Side-chain changes in a nanobody designed against an RlpA-like protein

A phenylalanine on a strand of the target lies at the heart of the site studied here, with a short helix and glycine-rich loops nearby. The target is the RlpA-like protein double-psi beta-barrel domain-containing protein of Endocarpon pusillum, and the binder is a nanobody (VHH). All structures and effects on binding are computed judgments, not measurements.

Target sequence: MKSTLIFSLVTLLSTTSLAQKFTGGRATFYSPSVGLGSCGETHADSDLVVAGPSSMMPGACGKTVMITNTGTGNGAGNTISAEVVDTCAGCGESDLDLSIGAFDQLTNGDLAAGVATIDSYGSINERISGSTVKS

Starting nanobody: EVQLVESGGGLVQPGGSLRLSCAASGRTSGTKYTGWFRQAPGKGRELVASIFSSGGAIYYPDSVEGRFTISRDNAKRMVYLQMNSLRAEDTAVYYCAAFVRERSGTPSYYWGQGTQVTVSS

Numbering is sequential along each chain and follows no antibody scheme. At the start, the binder's CDR1 meets the target's Phe29 through Lys32 and Tyr33. CDR2 covers the target's Phe29 to Ser31, Val34 and Ile100, while CDR3 lies along Thr28, Gly90 and the stretch from Leu111 to Val115. The binder's framework residues Phe37 and Leu47 rest on the target's Ala112 and Leu111. Each round changes the best design so far, initially the starting nanobody, and is compared with it.

Round 1 introduces p.Phe52His in CDR2, giving a far poorer predicted binder. The binder's Phe52 lies against the target's Phe29, Tyr30, Ser31 and Ile100, and with histidine there is no reliable model of the complex. A smaller, more polar ring probably suits this largely hydrophobic patch less well.

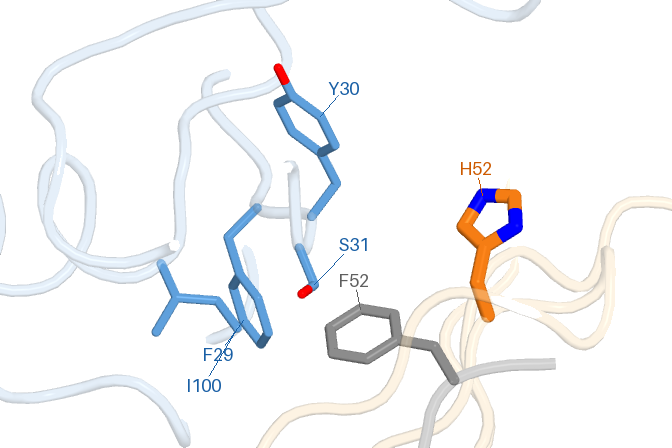
p.Phe52His, with the old side chain in gray, the new one in orange and the target's Phe29, Tyr30, Ser31 and Ile100 in blue. The close-ups each come from a single predicted structure, whose polar contacts are dashed; the text follows the consensus of the predictions, so the two can differ.

With p.Tyr109Lys in CDR3, round 2 yields a much poorer predicted binder. The tyrosine hydrogen-bonds to the backbone of the target's Leu111 and rests on Ala112 and Gly114. The lysine variant cannot be placed with confidence, perhaps because a flexible, charged chain covers these small residues badly.

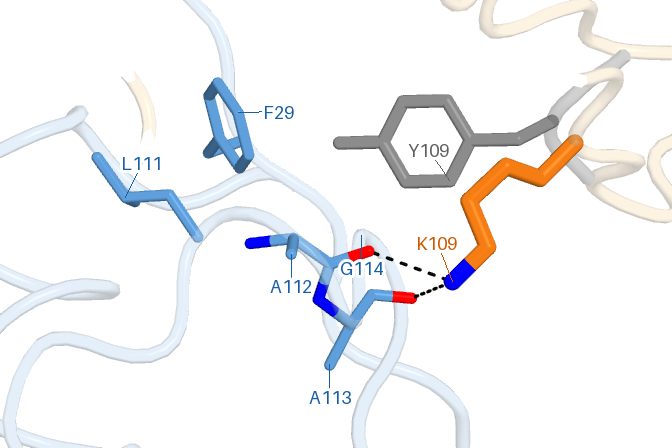
p.Tyr109Lys beside the target's Phe29 and Leu111 to Gly114.

In round 3, p.Ser54Arg in CDR2 makes a far better predicted binder. Serine only grazes the target's Val34, whereas arginine forms a salt bridge with the target's Asp86. The binder's Arg101 also gains a salt bridge, to the target's Asp95. The long, positive side chain appears to reach an acidic partner that serine cannot. The change is carried forward.

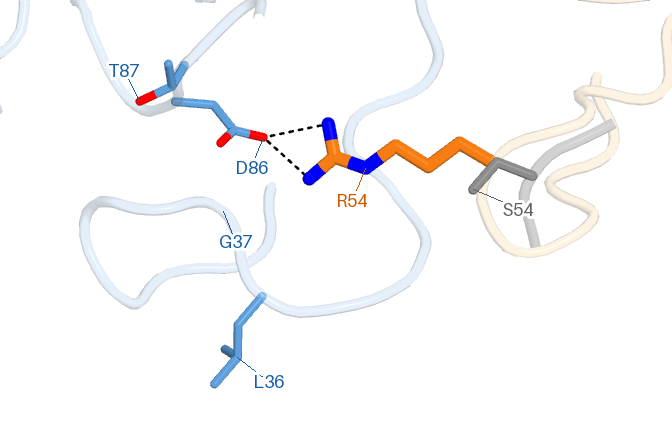
p.Ser54Arg with the target's Leu36, Gly37, Asp86 and Thr87.

Round 4 combines p.Phe52Val/p.Arg54Lys/p.Tyr109His and is a far poorer predicted binder, with no dependable binding arrangement. The changes shrink the side chain facing the target's Phe29, alter the partner of Asp86 and replace the tyrosine that now also touches Ala113. Their effects cannot be separated, so whether lysine could serve at position 54 remains open.

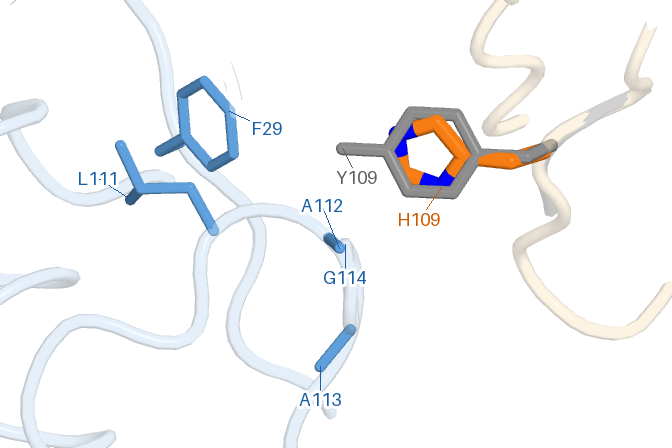
p.Tyr109His, laid onto the earlier design's pose, with the target's Phe29 and Leu111 to Gly114.

The p.Ala57Arg variant of round 5, also changed in CDR2, is a much poorer predicted binder. Alanine touches the target's Val34. Arginine keeps that contact, leans on Ser31, hydrogen-bonds to Ser33 and forms a salt bridge with Asp45. These contacts look favorable and do not explain the loss.

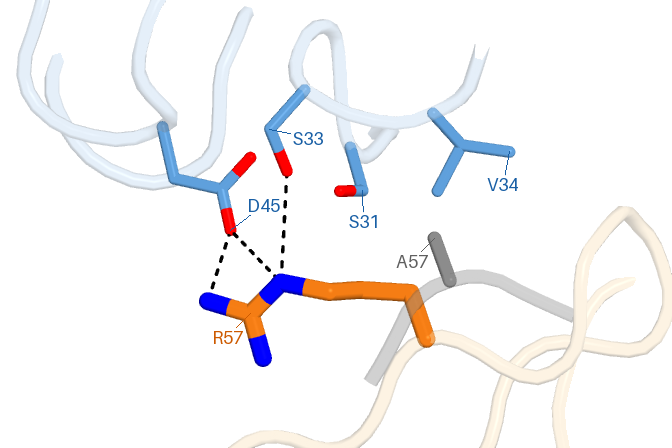
p.Ala57Arg among the target's Ser31, Ser33, Val34 and Asp45.

Round 6 tests p.Tyr59Arg in CDR2, and a far poorer predicted binder results. In the best design so far, the tyrosine lies against the target's Asp45 and Ile100. Arginine could in principle pair with the aspartate, but the modelled complex becomes uncertain, suggesting that charge is no substitute for the ring.

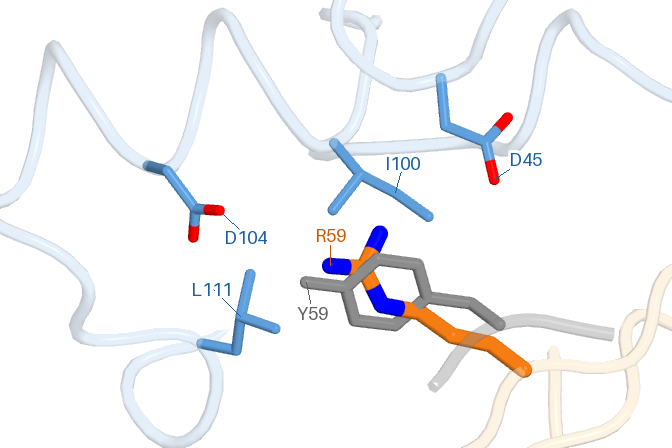
p.Tyr59Arg near the target's Asp45, Ile100, Asp104 and Leu111.

At the same position, p.Tyr59Ile in round 7 is also a much poorer predicted binder. Isoleucine retains the contact with the target's Ile100 but not with Asp45, and the binder's Phe52 loses its own contact with Ile100. The tyrosine may therefore both span this surface and support its aromatic neighbor in a way that a shorter, branched side chain cannot.

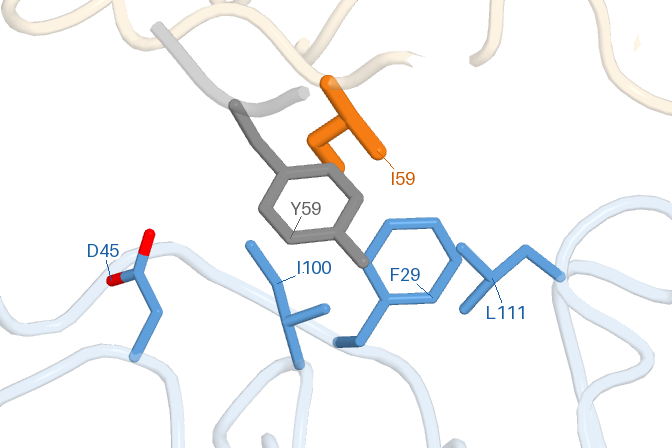
p.Tyr59Ile with the target's Phe29, Asp45, Ile100 and Leu111.

Round 8 brings together p.Ala57Leu/p.Tyr59Asn/p.Pro107Asp, producing a far poorer predicted binder with no trustworthy pose. It adds bulk beside the target's Val34, removes the ring over Ile100 and replaces a CDR3 proline that sits against Arg26, Thr28 and Val115. Losing Tyr59 could be enough, given the previous rounds, but no change is isolated here.

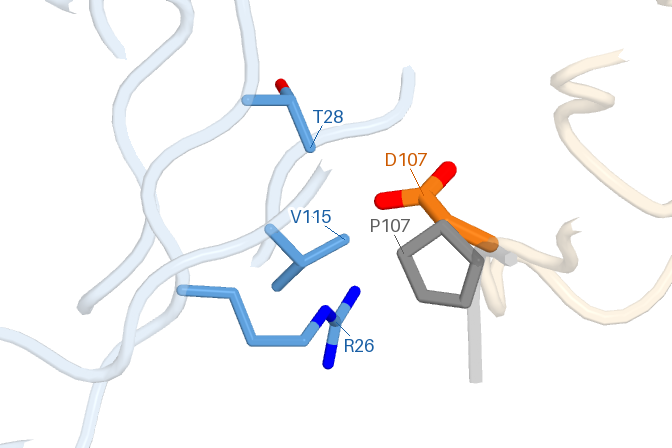
p.Pro107Asp beside the target's Arg26, Thr28 and Val115.

In round 9, p.Phe52Met gives a much poorer predicted binder, and its position on the target is unresolved. Methionine is hydrophobic but flexible, and lacks the flat face that phenylalanine presents to the target's Phe29 and Tyr30. Hydrophobicity alone seems insufficient.

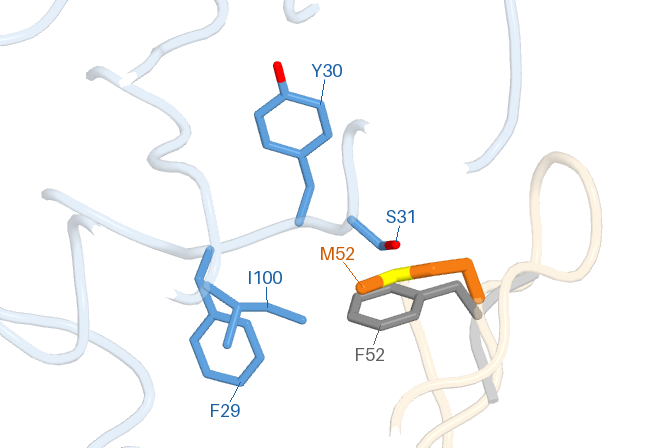
p.Phe52Met facing the target's Phe29, Tyr30, Ser31 and Ile100.

A far poorer predicted binder likewise follows from p.Phe52Glu in round 10. No convincing complex emerges. Glutamate removes the ring and would bring a negative charge against the target's Phe29 and Ile100, where shedding its bound water is probably costly.

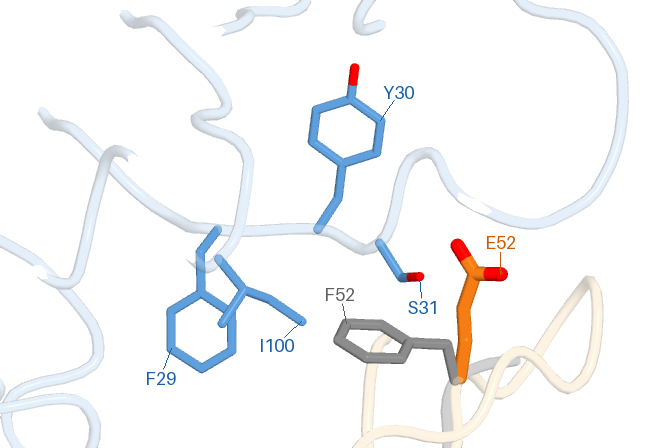
p.Phe52Glu, laid onto the earlier design's pose, with the target's Phe29, Tyr30, Ser31 and Ile100.

Round 11, p.Tyr109Arg, is a much poorer predicted binder. Arginine touches the target's Ala113 and hydrogen-bonds to its backbone, but gives up tyrosine's contacts with Leu111, Ala112 and Gly114. The binder's Arg101 loses its hydrogen bond to the target's Gly90 backbone, although it also escapes the like charge of Arg26. As with lysine, a long positive side chain seems ill suited to this helix end.

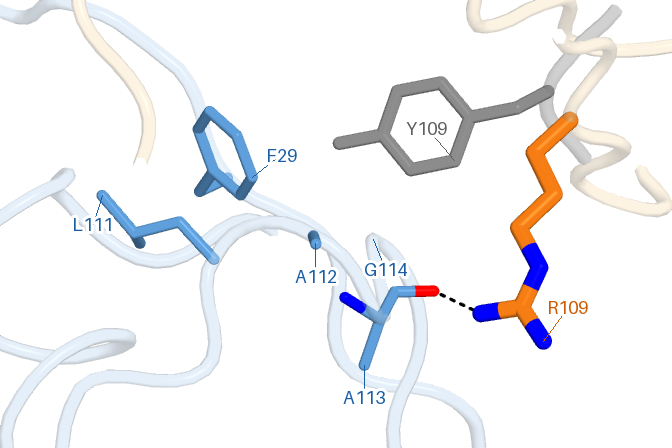
p.Tyr109Arg with the target's Phe29 and Leu111 to Gly114.

Keeping an aromatic side chain with p.Tyr109Trp, round 12 also gives a far poorer predicted binder. The model offers no secure placement. Tryptophan may simply be too bulky for the space beside the target's Ala112 to Gly114.

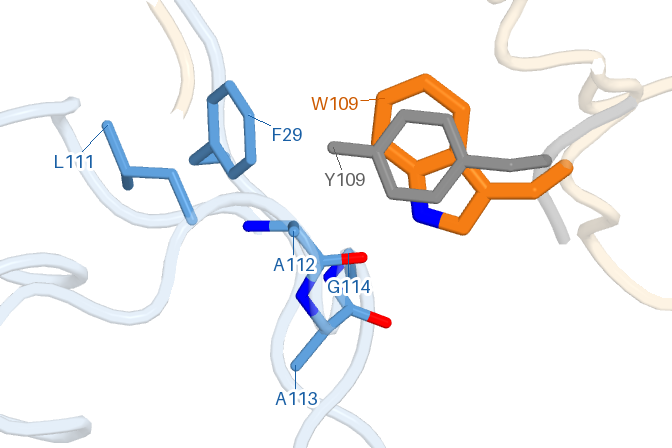
p.Tyr109Trp near the target's Phe29 and Leu111 to Gly114.

The combination p.Tyr59Asp/p.Pro107Arg/p.Tyr109Leu in round 13 is a much poorer predicted binder, again without a credible pose. On the earlier geometry, the new aspartate would lie near the target's Asp45 and the new arginine near Arg26, so repulsion is plausible at both. The leucine drops tyrosine's hydroxyl, but its own effect cannot be read from this mixture.

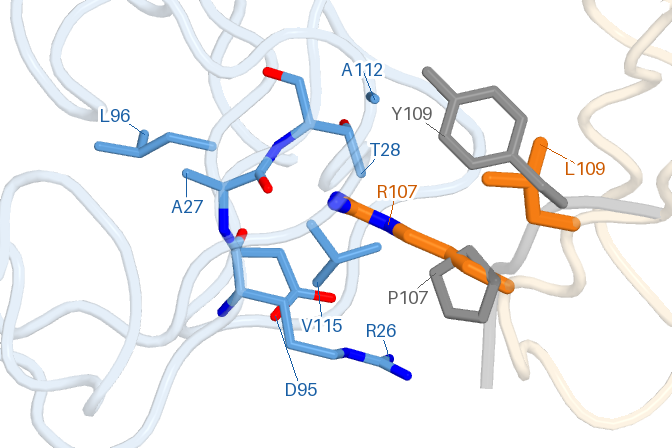
p.Pro107Arg/p.Tyr109Leu, laid onto the earlier design's pose, with target residues including Arg26, Thr28, Ala112 and Val115.

Round 14 introduces p.Gly55Arg in CDR2 and yields a better predicted binder. Glycine scarcely reaches the target's Val34. Arginine lies along Val34 and Gly35 and hydrogen-bonds to the backbone of Val34 and Leu36. Exposed backbone carbonyls are natural partners for its guanidinium group, which probably explains the gain. The best design so far now carries both Arg54 and Arg55.

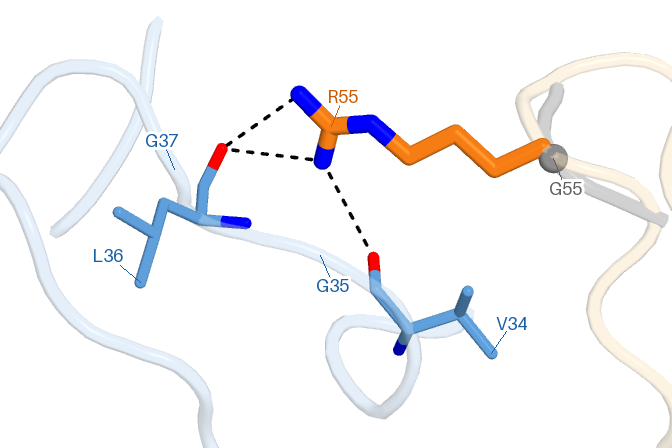
p.Gly55Arg alongside the target's Val34, Gly35, Leu36 and Gly37.

In round 15, p.Lys32Gln in CDR1 is a poorer predicted binder. Lysine forms a salt bridge with the target's Asp97, hydrogen-bonds to Thr28 and the Phe29 backbone, and rests on Tyr30. The neutral glutamine holds no consistent contact. The binder's Arg55 and Arg101 also lose their hydrogen bonds to the backbone of the target's Val34 and Gly90, respectively. In this setting, lysine appears to steady the wider interface.

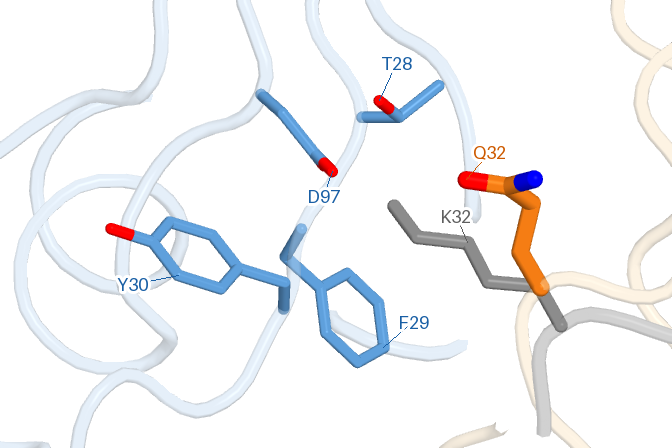
p.Lys32Gln with the target's Thr28, Phe29, Tyr30 and Asp97.

With p.Phe52Leu, round 16 produces a far poorer predicted binder that has no well-defined pose. Leucine is nonpolar but cannot reproduce the broad ring that spans the target's Phe29 to Ser31 and Ile100. Together with the other replacements, this points to a need for both phenylalanine's shape and its hydrophobicity.

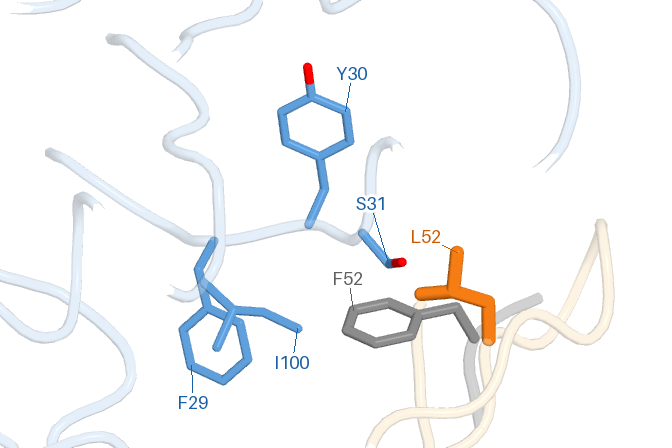
p.Phe52Leu, laid onto the earlier design's pose, with the target's Phe29, Tyr30, Ser31 and Ile100.

Round 17 joins p.Lys32Gln/p.Phe99Leu/p.Tyr109Leu, and the result is a better predicted binder. Glutamine now hydrogen-bonds to the target's Asp97 and Phe29 backbone. In CDR3, Leu99 keeps phenylalanine's contact with the target's Thr28 but not with Gly114 or Val115, and Leu109 only brushes Ala112 to Gly114. Elsewhere, the binder's Leu47 reaches the target's Phe29, Arg54 hydrogen-bonds to the Thr87 backbone and Arg55 gains a salt bridge with Asp86, while Arg101 loses its bond to Gly90. The smaller CDR3 side chains may let the nanobody settle differently, but no single change can take the credit. All three are carried forward, including the glutamine that was unfavorable alone.

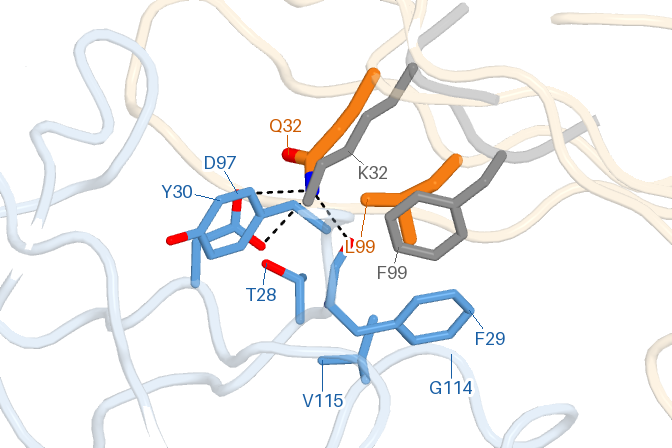
p.Lys32Gln/p.Phe99Leu with the target's Thr28, Phe29, Tyr30, Asp97, Gly114 and Val115.

After p.Gln32Asn in round 18, predicted binding is about unchanged. The shorter amide does not maintain the hydrogen bonds to the target's Phe29 and Asp97, and the binder's Tyr59 loses touch with the target's Asp45. Those contacts thus seem to contribute little in this background. Gln32 is retained.

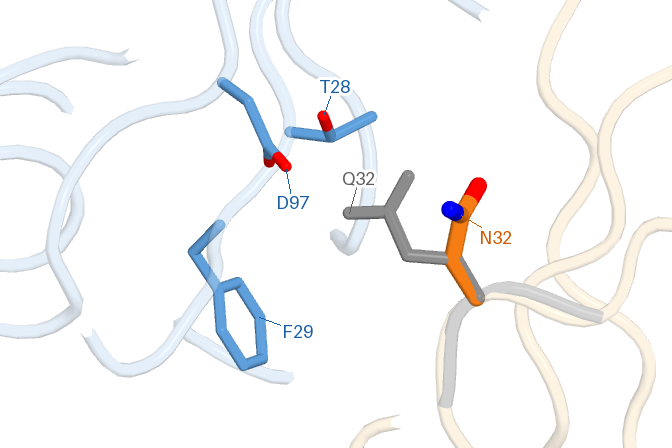
p.Gln32Asn beside the target's Thr28, Phe29 and Asp97.

The best design overall is that of round 17, which differs from the start by p.Lys32Gln/p.Ser54Arg/p.Gly55Arg/p.Phe99Leu/p.Tyr109Leu. It is a far better predicted binder than the starting nanobody, and its interface is modelled with confidence.

Final nanobody: EVQLVESGGGLVQPGGSLRLSCAASGRTSGTQYTGWFRQAPGKGRELVASIFSRRGAIYYPDSVEGRFTISRDNAKRMVYLQMNSLRAEDTAVYYCAALVRERSGTPSLYWGQGTQVTVSS

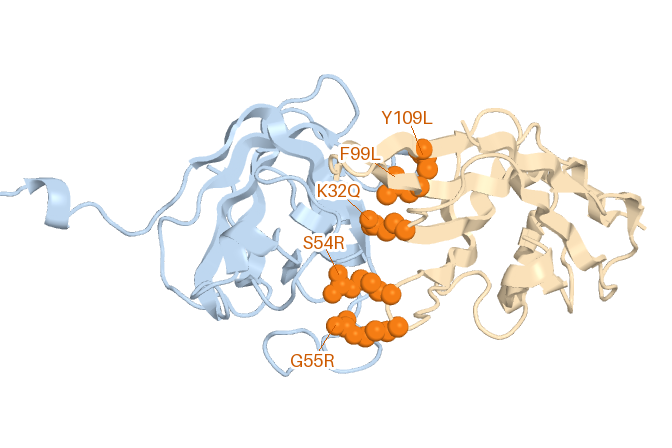
The whole final complex, with the target in pale blue, the binder in pale orange and the side chains that differ from the start as orange spheres.

Against this target, the predictions favor an aromatic core with positive side chains along one edge. The core is the binder's Phe52, over the target's Phe29, Tyr30, Ser31 and Ile100, together with Tyr59, over Asp45 and Ile100. Every tested replacement of either is strongly disfavored. Arginines at binder positions 54 and 55 suit the target's Asp86, Thr87 and the loop from Val34 to Leu36. The binder's Tyr33, Phe37, Leu47, Arg101 and Pro107 also line the interface, although none is changed on its own.

The predictions do not favor arginine everywhere: position 57 does better with alanine, despite arginine's extra contacts, and position 59 with tyrosine. At position 109 they argue against lysine, arginine and tryptophan, and favor tyrosine or, in combination with Gln32 and Leu99, leucine. Position 32 depends on its surroundings, preferring lysine to glutamine while Phe99 and Tyr109 are present and accepting either amide once both are leucine.